# Nanobody variants against a polymerase nucleotidyl transferase domain

The starting design is a nanobody (VHH) of 123 residues, modelled against a polymerase nucleotidyl transferase domain-containing protein from the PVC group. All structures and binding effects are computed, and none is measured experimentally.

Target sequence: MLENLPAPLLPHADALRQCLEAFDRVMPVQAVYLFGSYARGDARPDSDVDLCIVSEGAERQLEAAARLRHVMWDIWPRPSFTLVPIAPGRLAEKKSCGDHFFKTVLEEGIRLASKN

Starting binder: QVQLQESGGGLVQAGGSLRLSCTASGRTSGIIEMGWFRQAPGKEREFVATVDWSGGSTDYADSVKGRFTISRDNAKNTVYLQMNSLKPEDTAVYYCAALAFIRTGPGEEYDYWGQGTQVTVSS

Structure prediction before any mutation:
Amino acid sequence: MLENLPAPLLPHADALRQCLEAFDRVMPVQAVYLFGSYARGDARPDSDVDLCIVSEGAERQLEAAARLRHVMWDIWPRPSFTLVPIAPGRLAEKKSCGDHFFKTVLEEGIRLASKN
Amino acid sequence: QVQLQESGGGLVQAGGSLRLSCTASGRTSGIIEMGWFRQAPGKEREFVATVDWSGGSTDYADSVKGRFTISRDNAKNTVYLQMNSLKPEDTAVYYCAALAFIRTGPGEEYDYWGQGTQVTVSS
Repeated sequence: MLENLPAPLLPHADALRQCLEAFDRVMPVQAVYLFGSYARGDARPDSDVDLCIVSEGAERQLEAAARLRHVMWDIWPRPSFTLVPIAPGRLAEKKSCGDHFFKTVLEEGIRLASKN
Repeated sequence: QVQLQESGGGLVQAGGSLRLSCTASGRTSGIIEMGWFRQAPGKEREFVATVDWSGGSTDYADSVKGRFTISRDNAKNTVYLQMNSLKPEDTAVYYCAALAFIRTGPGEEYDYWGQGTQVTVSS
């Protein structure tokens, strides 16, 4: 399931796997990209683990973000996560319109998981 | 790091119209999506409408399609909800919400909420 996990995150692999499994129970997870400081290689010990969760269930991103946060409530200990859910079609639209944030996610991101 | 201020709520008769506004302030460059939710007495908060900030795509709850229109003004960091053909069932506190990634202040909290504005639709 988890692939390409950077070395600084290896101590958190179990917690990350548990969170991804919990996410998948409430919406289908098509892919997960690590972005931000852990993907760039300049993370600090207190840095968030920044995750873009690609899911058909994330058409309404605000609701999806709340749902994902809720299902990981009891998974502890773990680092702080920042969760950015997005549907695959919406992600393609963001790329087309030149959205800087998602362009950065895809350019610097490390794919940690994918469906199938 | 993002503050949301709603305005435009009030009392209106059934069949009437009302326009809500929500202005984002603070670190607004990271806004990904903005939208509206509502909560009626004794009910759970429910989705109303959302707009993708950069692409402009919108989505609506079935109960408001055709009556409500969400729009955005990126230059003013403002989202609007035009509510037409109001029904007593639309009575609720309406909350503005934003999904934002703020590179300088991350935490697990990346959704931001206004304090809400009351909309009351009388028969």

Numbering runs sequentially along each chain and follows no antibody scheme. The binder's CDR1 rests I32 on target F101 and F102, while its E33 hydrogen bonds to the backbone of target Q61 and L62. In CDR2, D52 forms salt bridges with target R90 and K94, and D59 with target R60. CDR3 reaches from the target's Q61–R69 helix to the strand carrying T82, and framework residues F37 and F47 cover target R60, L62 and E63.

## 1. E108I

The binder with E108I is predicted to be a much weaker hit than the starting design. Binder E108, in CDR3, only grazes target D48, yet the isoleucine version cannot be placed reliably on the target. That faint contact does not explain so large an effect.

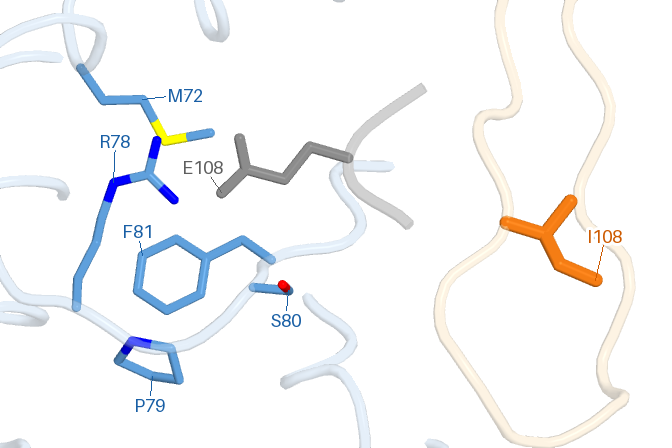
E108I, overlaid on the earlier design's pose near target M72, R78 and S80, with the old side chain gray, the new one orange and target residues blue. Here and below, any dashes link polar atoms that lie close in one sampled model; the text counts only contacts that most of the models share.

## 2. S54R and L99P

The predicted binding of the S54R/L99P variant falls far short of the starting design's. Binder S54 in CDR2 hydrogen bonds to target K94 and D99, and binder L99 in CDR3 lies against target Q61 and L62. The variant has no dependable pose. Arginine may crowd or repel the lysine, and proline may distort CDR3, but their effects cannot be separated.

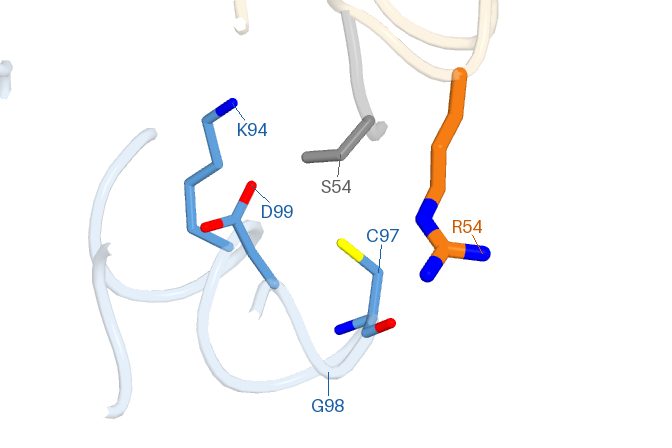
S54R, overlaid on the earlier design's pose beside target K94, C97 and D99.

## 3. S54T and G55A

S54T with G55A probably gives a better binder, according to the prediction. In CDR2, threonine keeps serine's hydrogen bonds to target K94 and D99. Glycine only brushes target C97, and alanine adds light contact with target E93 and K94. Elsewhere, binder A97 leaves target L62 and binder Y110 leaves target A65. The added methyl groups may steady the loop, though neither can be credited alone. Both changes are carried forward.

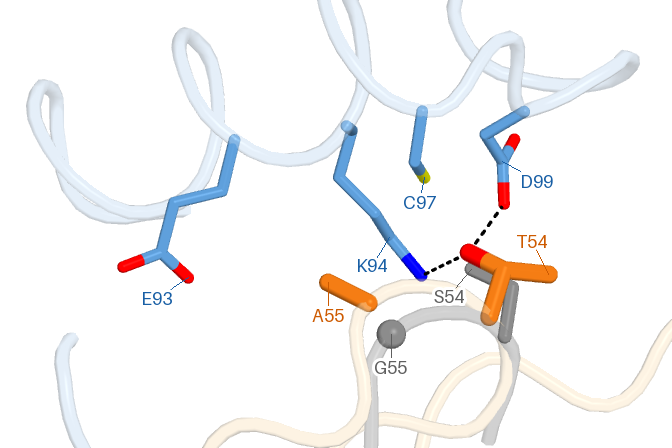
S54T and G55A with target E93, K94, C97 and D99.

## 4. Y110F

Y110F is likely a wash for predicted binding. In the best design so far, this CDR3 tyrosine hydrogen bonds to target D48 and T82 and leans on T82. Phenylalanine lacks the hydroxyl and instead lies along target T82, L83 and V84, so broader packing may offset the lost bonds. Tyrosine is retained.

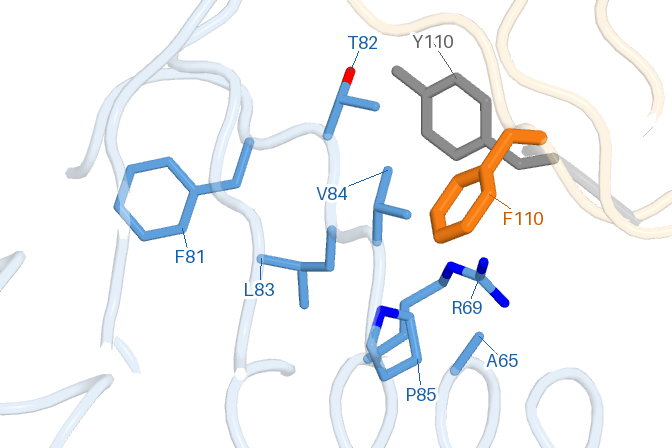
Y110F with target A65, R69, T82, L83 and V84.

## 5. L99F

The modelled complex with L99F is likely tighter than that of the best design so far. Leucine at this CDR3 position contacts target Q61 and L62, and phenylalanine keeps both while reaching target A65, V84 and P85. The larger ring appears to fill a mostly nonpolar space between helix and strand. Binder Y110 also regains a hydrogen bond to the target L83 backbone, while binder E33 loses its bond to the L62 backbone. L99F is carried forward.

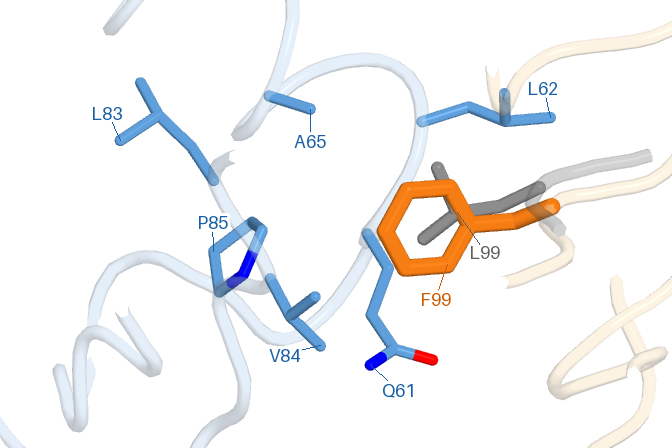
L99F among target Q61, L62, A65, V84 and P85.

## 6. F101I and D111A

The binder with F101I and D111A, both in CDR3, is a stronger predicted hit than the best design so far. Binder F101 contacts target F35, D50, T82 and F101. Isoleucine keeps the last two and trades the others for V84. At binder position 111, alanine touches target L62 as aspartate does, but without placing a charge against a leucine.

Binder Y110 shifts from the strand toward target A66 and R69. Binder E33 recovers its bond to the target L62 backbone, and binder I32 loses its backbone bond to target K94. A better nonpolar match is plausible, but neither change is tested alone. Both are carried forward.

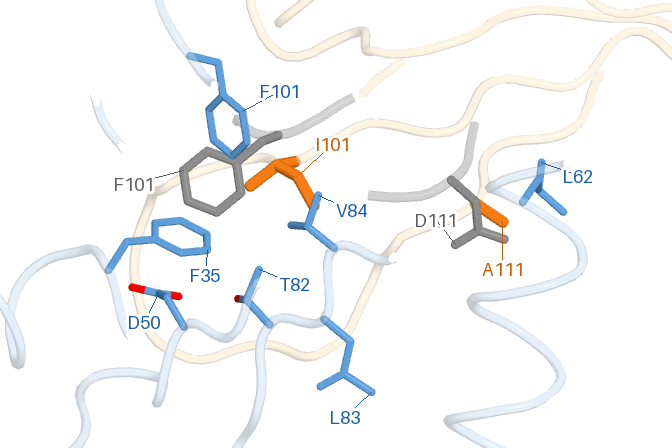
F101I and D111A with target F35, D50, L62, T82, V84 and F101.

## 7. I32T

The I32T variant underperforms the best design so far in predicted binding. Isoleucine in CDR1 rests on target F101 and F102. Threonine keeps only F102, while hydrogen bonding to target Q61 and, through its backbone, to K94. Binder I101 also loses target T82. The new polar bonds apparently do not repay the lost hydrophobic contact, and I32 stays.

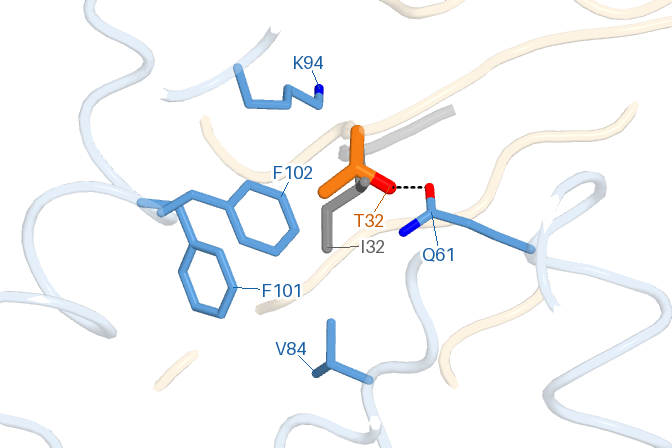
I32T with target Q61, K94, F101 and F102.

## 8. I101T and A111I

I101T with A111I is expected to give a far worse binder. Binder I101 sits against target T82, V84 and F101, and binder A111 against target L62. With both replaced, no reliable pose emerges. Threonine may be too polar for its patch, or isoleucine too bulky beside L62. Neither change is kept.

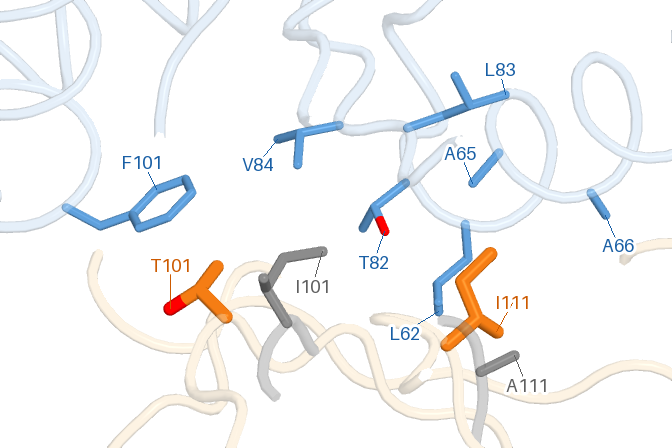
I101T and A111I with target L62, T82, V84 and F101.

## 9. I32Y

I32Y is likely a large setback for predicted binding. The CDR1 tyrosine keeps target F102, reaches Q61 and V84, and bonds to K94 through its backbone, but gives up target F101. In CDR3, binder G107 loses its backbone hydrogen bond to target D48. Tyrosine and threonine both forfeit target F101, which suggests that isoleucine's fit against the aromatic pair matters more than added reach.

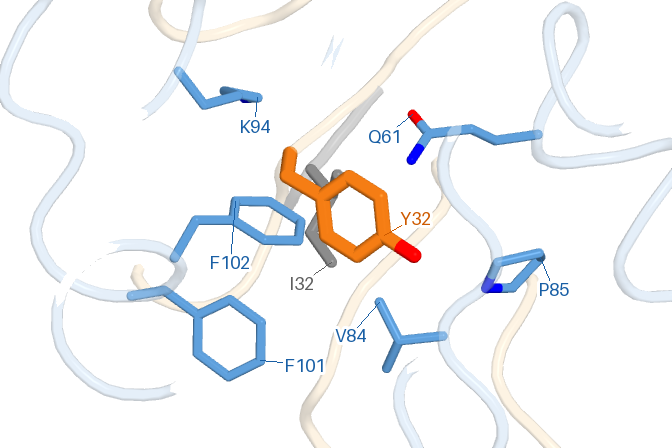
I32Y with target Q61, V84, K94, F101 and F102.

## 10. Y110F

With Y110F in the current background, the modelled complex is likely looser than that of the best design so far. Binder Y110 now lies on target A65, A66 and R69, and phenylalanine contacts the same residues, so the contacts do not explain the decline. The change was neutral in variant 4, when the ring sat by the strand, so its effect seems to depend on its surroundings. It is not kept.

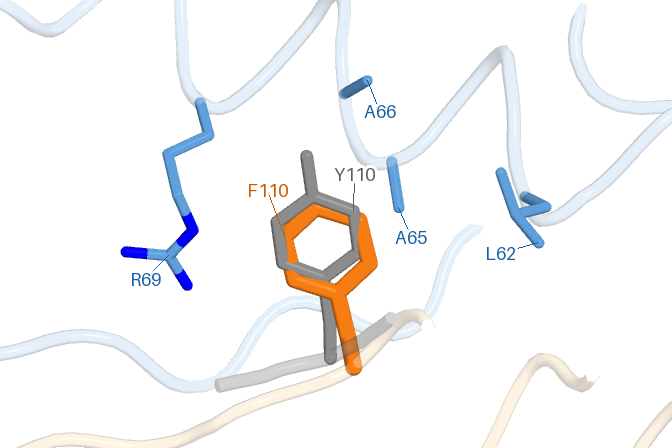
Y110F with target L62, A65, A66 and R69.

## 11. Y110V

The binder with Y110V is predicted to be a hit comparable to the best design so far. Valine gives up the ring's packing on target A65, A66 and R69 and only skims A65, T82 and L83. Gains elsewhere may compensate, including a backbone bond from binder I32 to target K94. Neither the ring nor the hydroxyl appears essential, although Y110 stays.

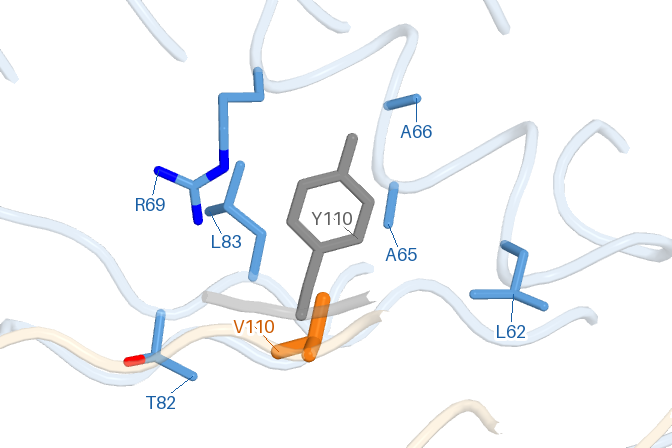
Y110V with target A65, A66, R69, T82 and L83.

## 12. F99M and I101F

The F99M/I101F variant's predicted binding trails the best design so far by a wide margin. Methionine keeps target Q61, L62, V84 and P85 but loses A65. The restored binder F101 returns to target F35 and D50 and leaves V84, and binder G107 loses its bond to target D48. These CDR3 positions seem to work better with the ring at 99 and the branched chain at 101, though the loss cannot be assigned to either. Both changes are dropped.

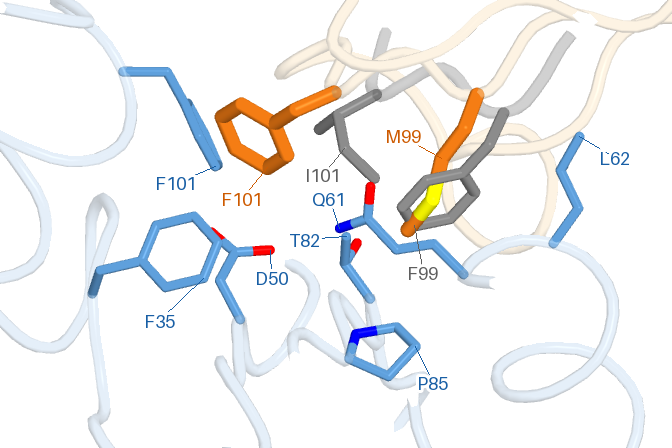
F99M and I101F with target F35, D50, Q61, L62, T82, P85 and F101.

## 13. F99H and G107P

F99H with G107P probably makes a much poorer binder in the model. Histidine, smaller and more polar than phenylalanine, holds target Q61 and L62 but loses A65, V84 and P85. Binder G107 hydrogen bonds to target D48 through its backbone, whereas proline, which has no amide hydrogen, makes no lasting contact. Either CDR3 loss could contribute, and neither change is kept.

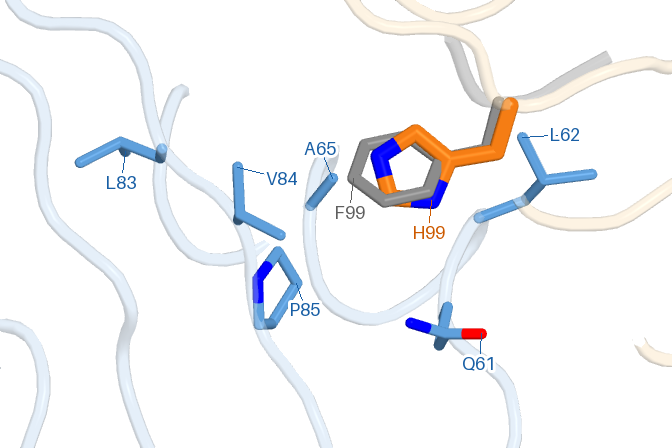
F99H with target Q61, L62, A65, V84 and P85.

## 14. S57K

S57K is likely a major setback for predicted binding. Binder S57 in CDR2 hydrogen bonds to target E93, while lysine makes only glancing contact with target E59, R90 and E93. Binder E33 also loses its bond to the target L62 backbone. A long, flexible cation may fit poorly so near R90, despite the neighbouring acids. Serine is retained.

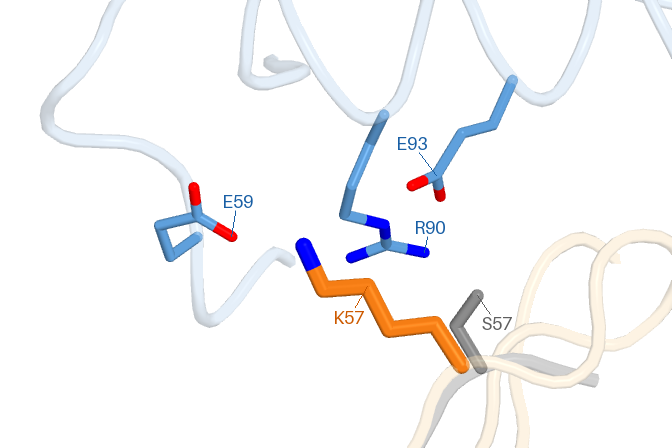
S57K with target E59, R90 and E93.

## 15. D59Q and F99M

The complex bearing D59Q and F99M is predicted to be much looser than that of the best design so far. In CDR2, glutamine exchanges the salt bridge with target R60 for a hydrogen bond to target E59. In CDR3, methionine loses target A65 and V84, and binder G107 again loses target D48. Both variants containing F99M fare badly, but each carries a second change, so methionine's share is uncertain. D59 and F99 stay.

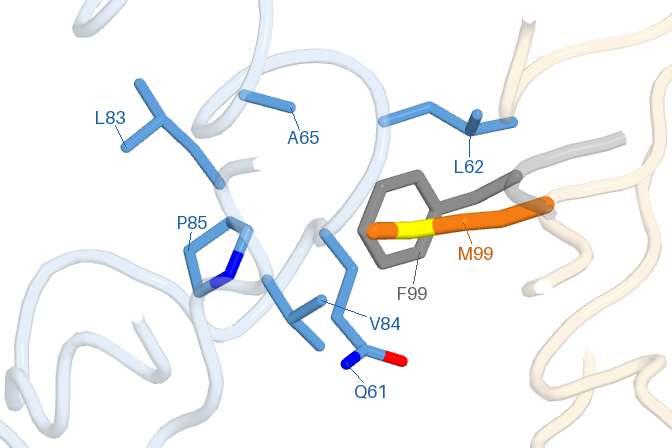
F99M with target Q61, L62, A65, V84 and P85.

## 16. S57R

The binder with S57R is a weaker predicted hit than the best design so far. Arginine replaces serine's hydrogen bond to target E93 with salt bridges to target E59 and E93. However, binder E33 and A111 both lose contact with target L62. Charge pairing may explain why arginine fares less badly than lysine, but the site seems to prefer the short serine, which stays.

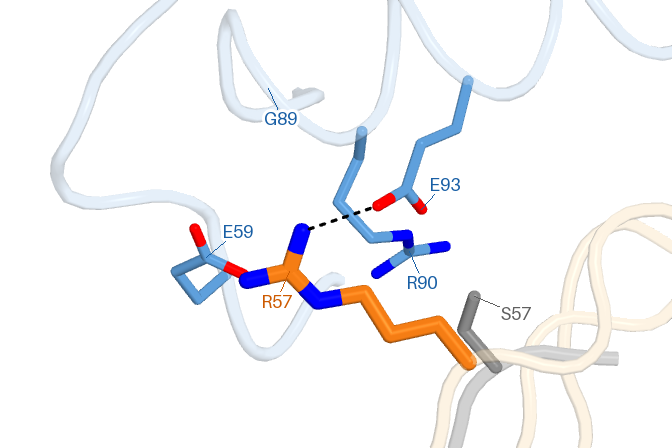
S57R with target E59, R90 and E93.

## 17. S57T and I101N

Predicted binding of the S57T/I101N variant lies far below that of the best design so far. Threonine preserves the CDR2 hydrogen bond to target E93. Asparagine in CDR3 keeps target F101 but loses T82 and V84, and binder R103 loses its salt bridge to target D50. The polar amide on a largely nonpolar patch is the more plausible cause, although it is not isolated. Neither change is kept.

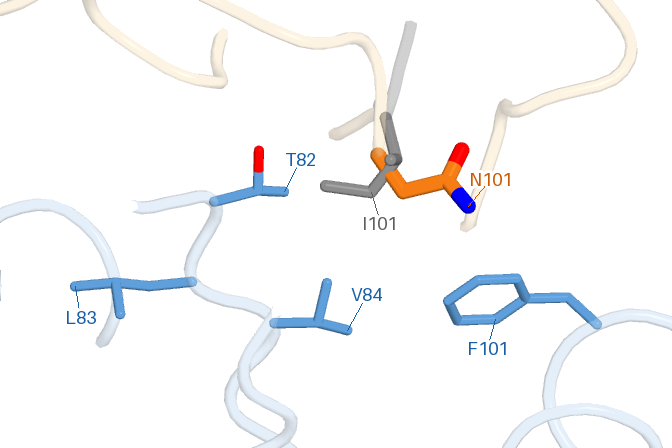
I101N with target T82, L83, V84 and F101.

## 18. E33Y and E108Y

E33Y with E108Y is expected to yield a far worse binder. In the best design so far, E33 in CDR1 bonds to the backbone of target Q61 and L62 and pairs with target R90. E108 in CDR3 forms salt bridges with target R69 and R78. With tyrosines at both positions, no trustworthy pose is found, plausibly because bulky neutral rings cannot replace these charge pairs. Both glutamates stay.

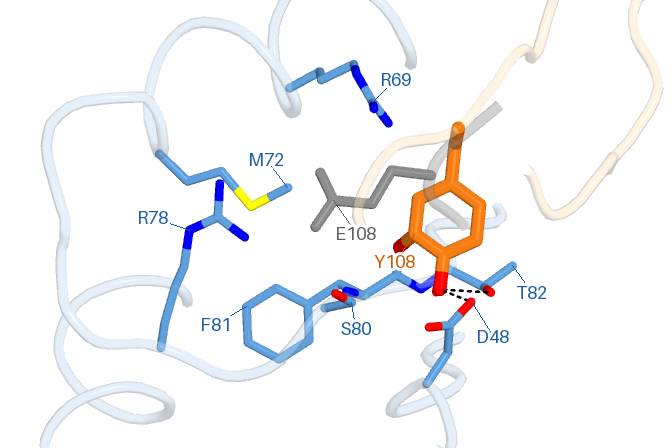
E108Y with target D48, R69, M72 and R78.

## 19. D59S and R103E

D59S with R103E is likely a setback for predicted binding. Binder D59 pairs with target R60, and binder R103, in CDR3, pairs with target D50 while lying close to the like charge of target R40. Neither replacement holds a steady contact, and binder G107 loses its bond to target D48. Any relief of repulsion from R40 apparently fails to offset the lost interactions. Neither change is kept.

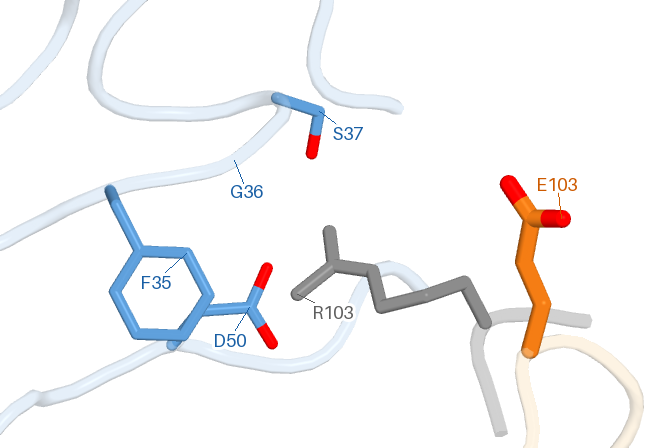
R103E with target F35, G36, S37 and D50.

## The final design

The best design overall is variant 6, which carries S54T, G55A, L99F, F101I and D111A. It is predicted to bind far better than the starting design, and its interface is modelled with confidence.

Final binder: QVQLQESGGGLVQAGGSLRLSCTASGRTSGIIEMGWFRQAPGKEREFVATVDWTAGSTDYADSVKGRFTISRDNAKNTVYLQMNSLKPEDTAVYYCAAFAIIRTGPGEEYAYWGQGTQVTVSS

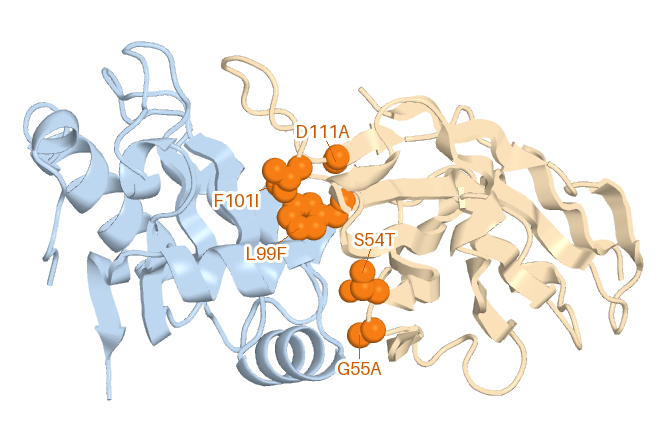
The whole final complex, with the target pale blue, the binder pale orange and side chains that differ from the start shown as orange spheres.

## What this target wants from a binder

The predictions favor a closely fitted hydrophobic centre. Binder position 99 does best with phenylalanine, spanning target Q61, L62, A65, V84 and P85, and this is the only gain traced to a single change. Isoleucine is favored at binder 32, against target F101 and F102, and at binder 101, against target T82, V84 and F101. A small alanine at binder 111 accompanies it beside target L62. Binder 110 is less clearly constrained, since valine matches tyrosine while phenylalanine's effect varies with the background.

Around this centre, the predictions favor acids facing the target's basic residues: binder E33 with R90, D52 with R90 and K94, D59 with R60, and E108 with R69 and R78. Of these, only E108 is changed alone, and D52 is never varied. Small residues suit CDR2, with T54 bonding to target K94 and D99, A55 beside it, and S57 bonding to target E93. The favored design also keeps binder R103 paired with target D50 and the G107 backbone bonded to target D48.

The predictions disfavor long cations at binder 57, threonine or tyrosine at 32, and isoleucine at 108. With less certainty, because the changes come in pairs, they also disfavor polar residues at 99 and 101, prolines in CDR3 and the loss of other salt bridges. Added hydrogen bonds or charge pairs are not enough to improve predicted binding when existing packing is lost.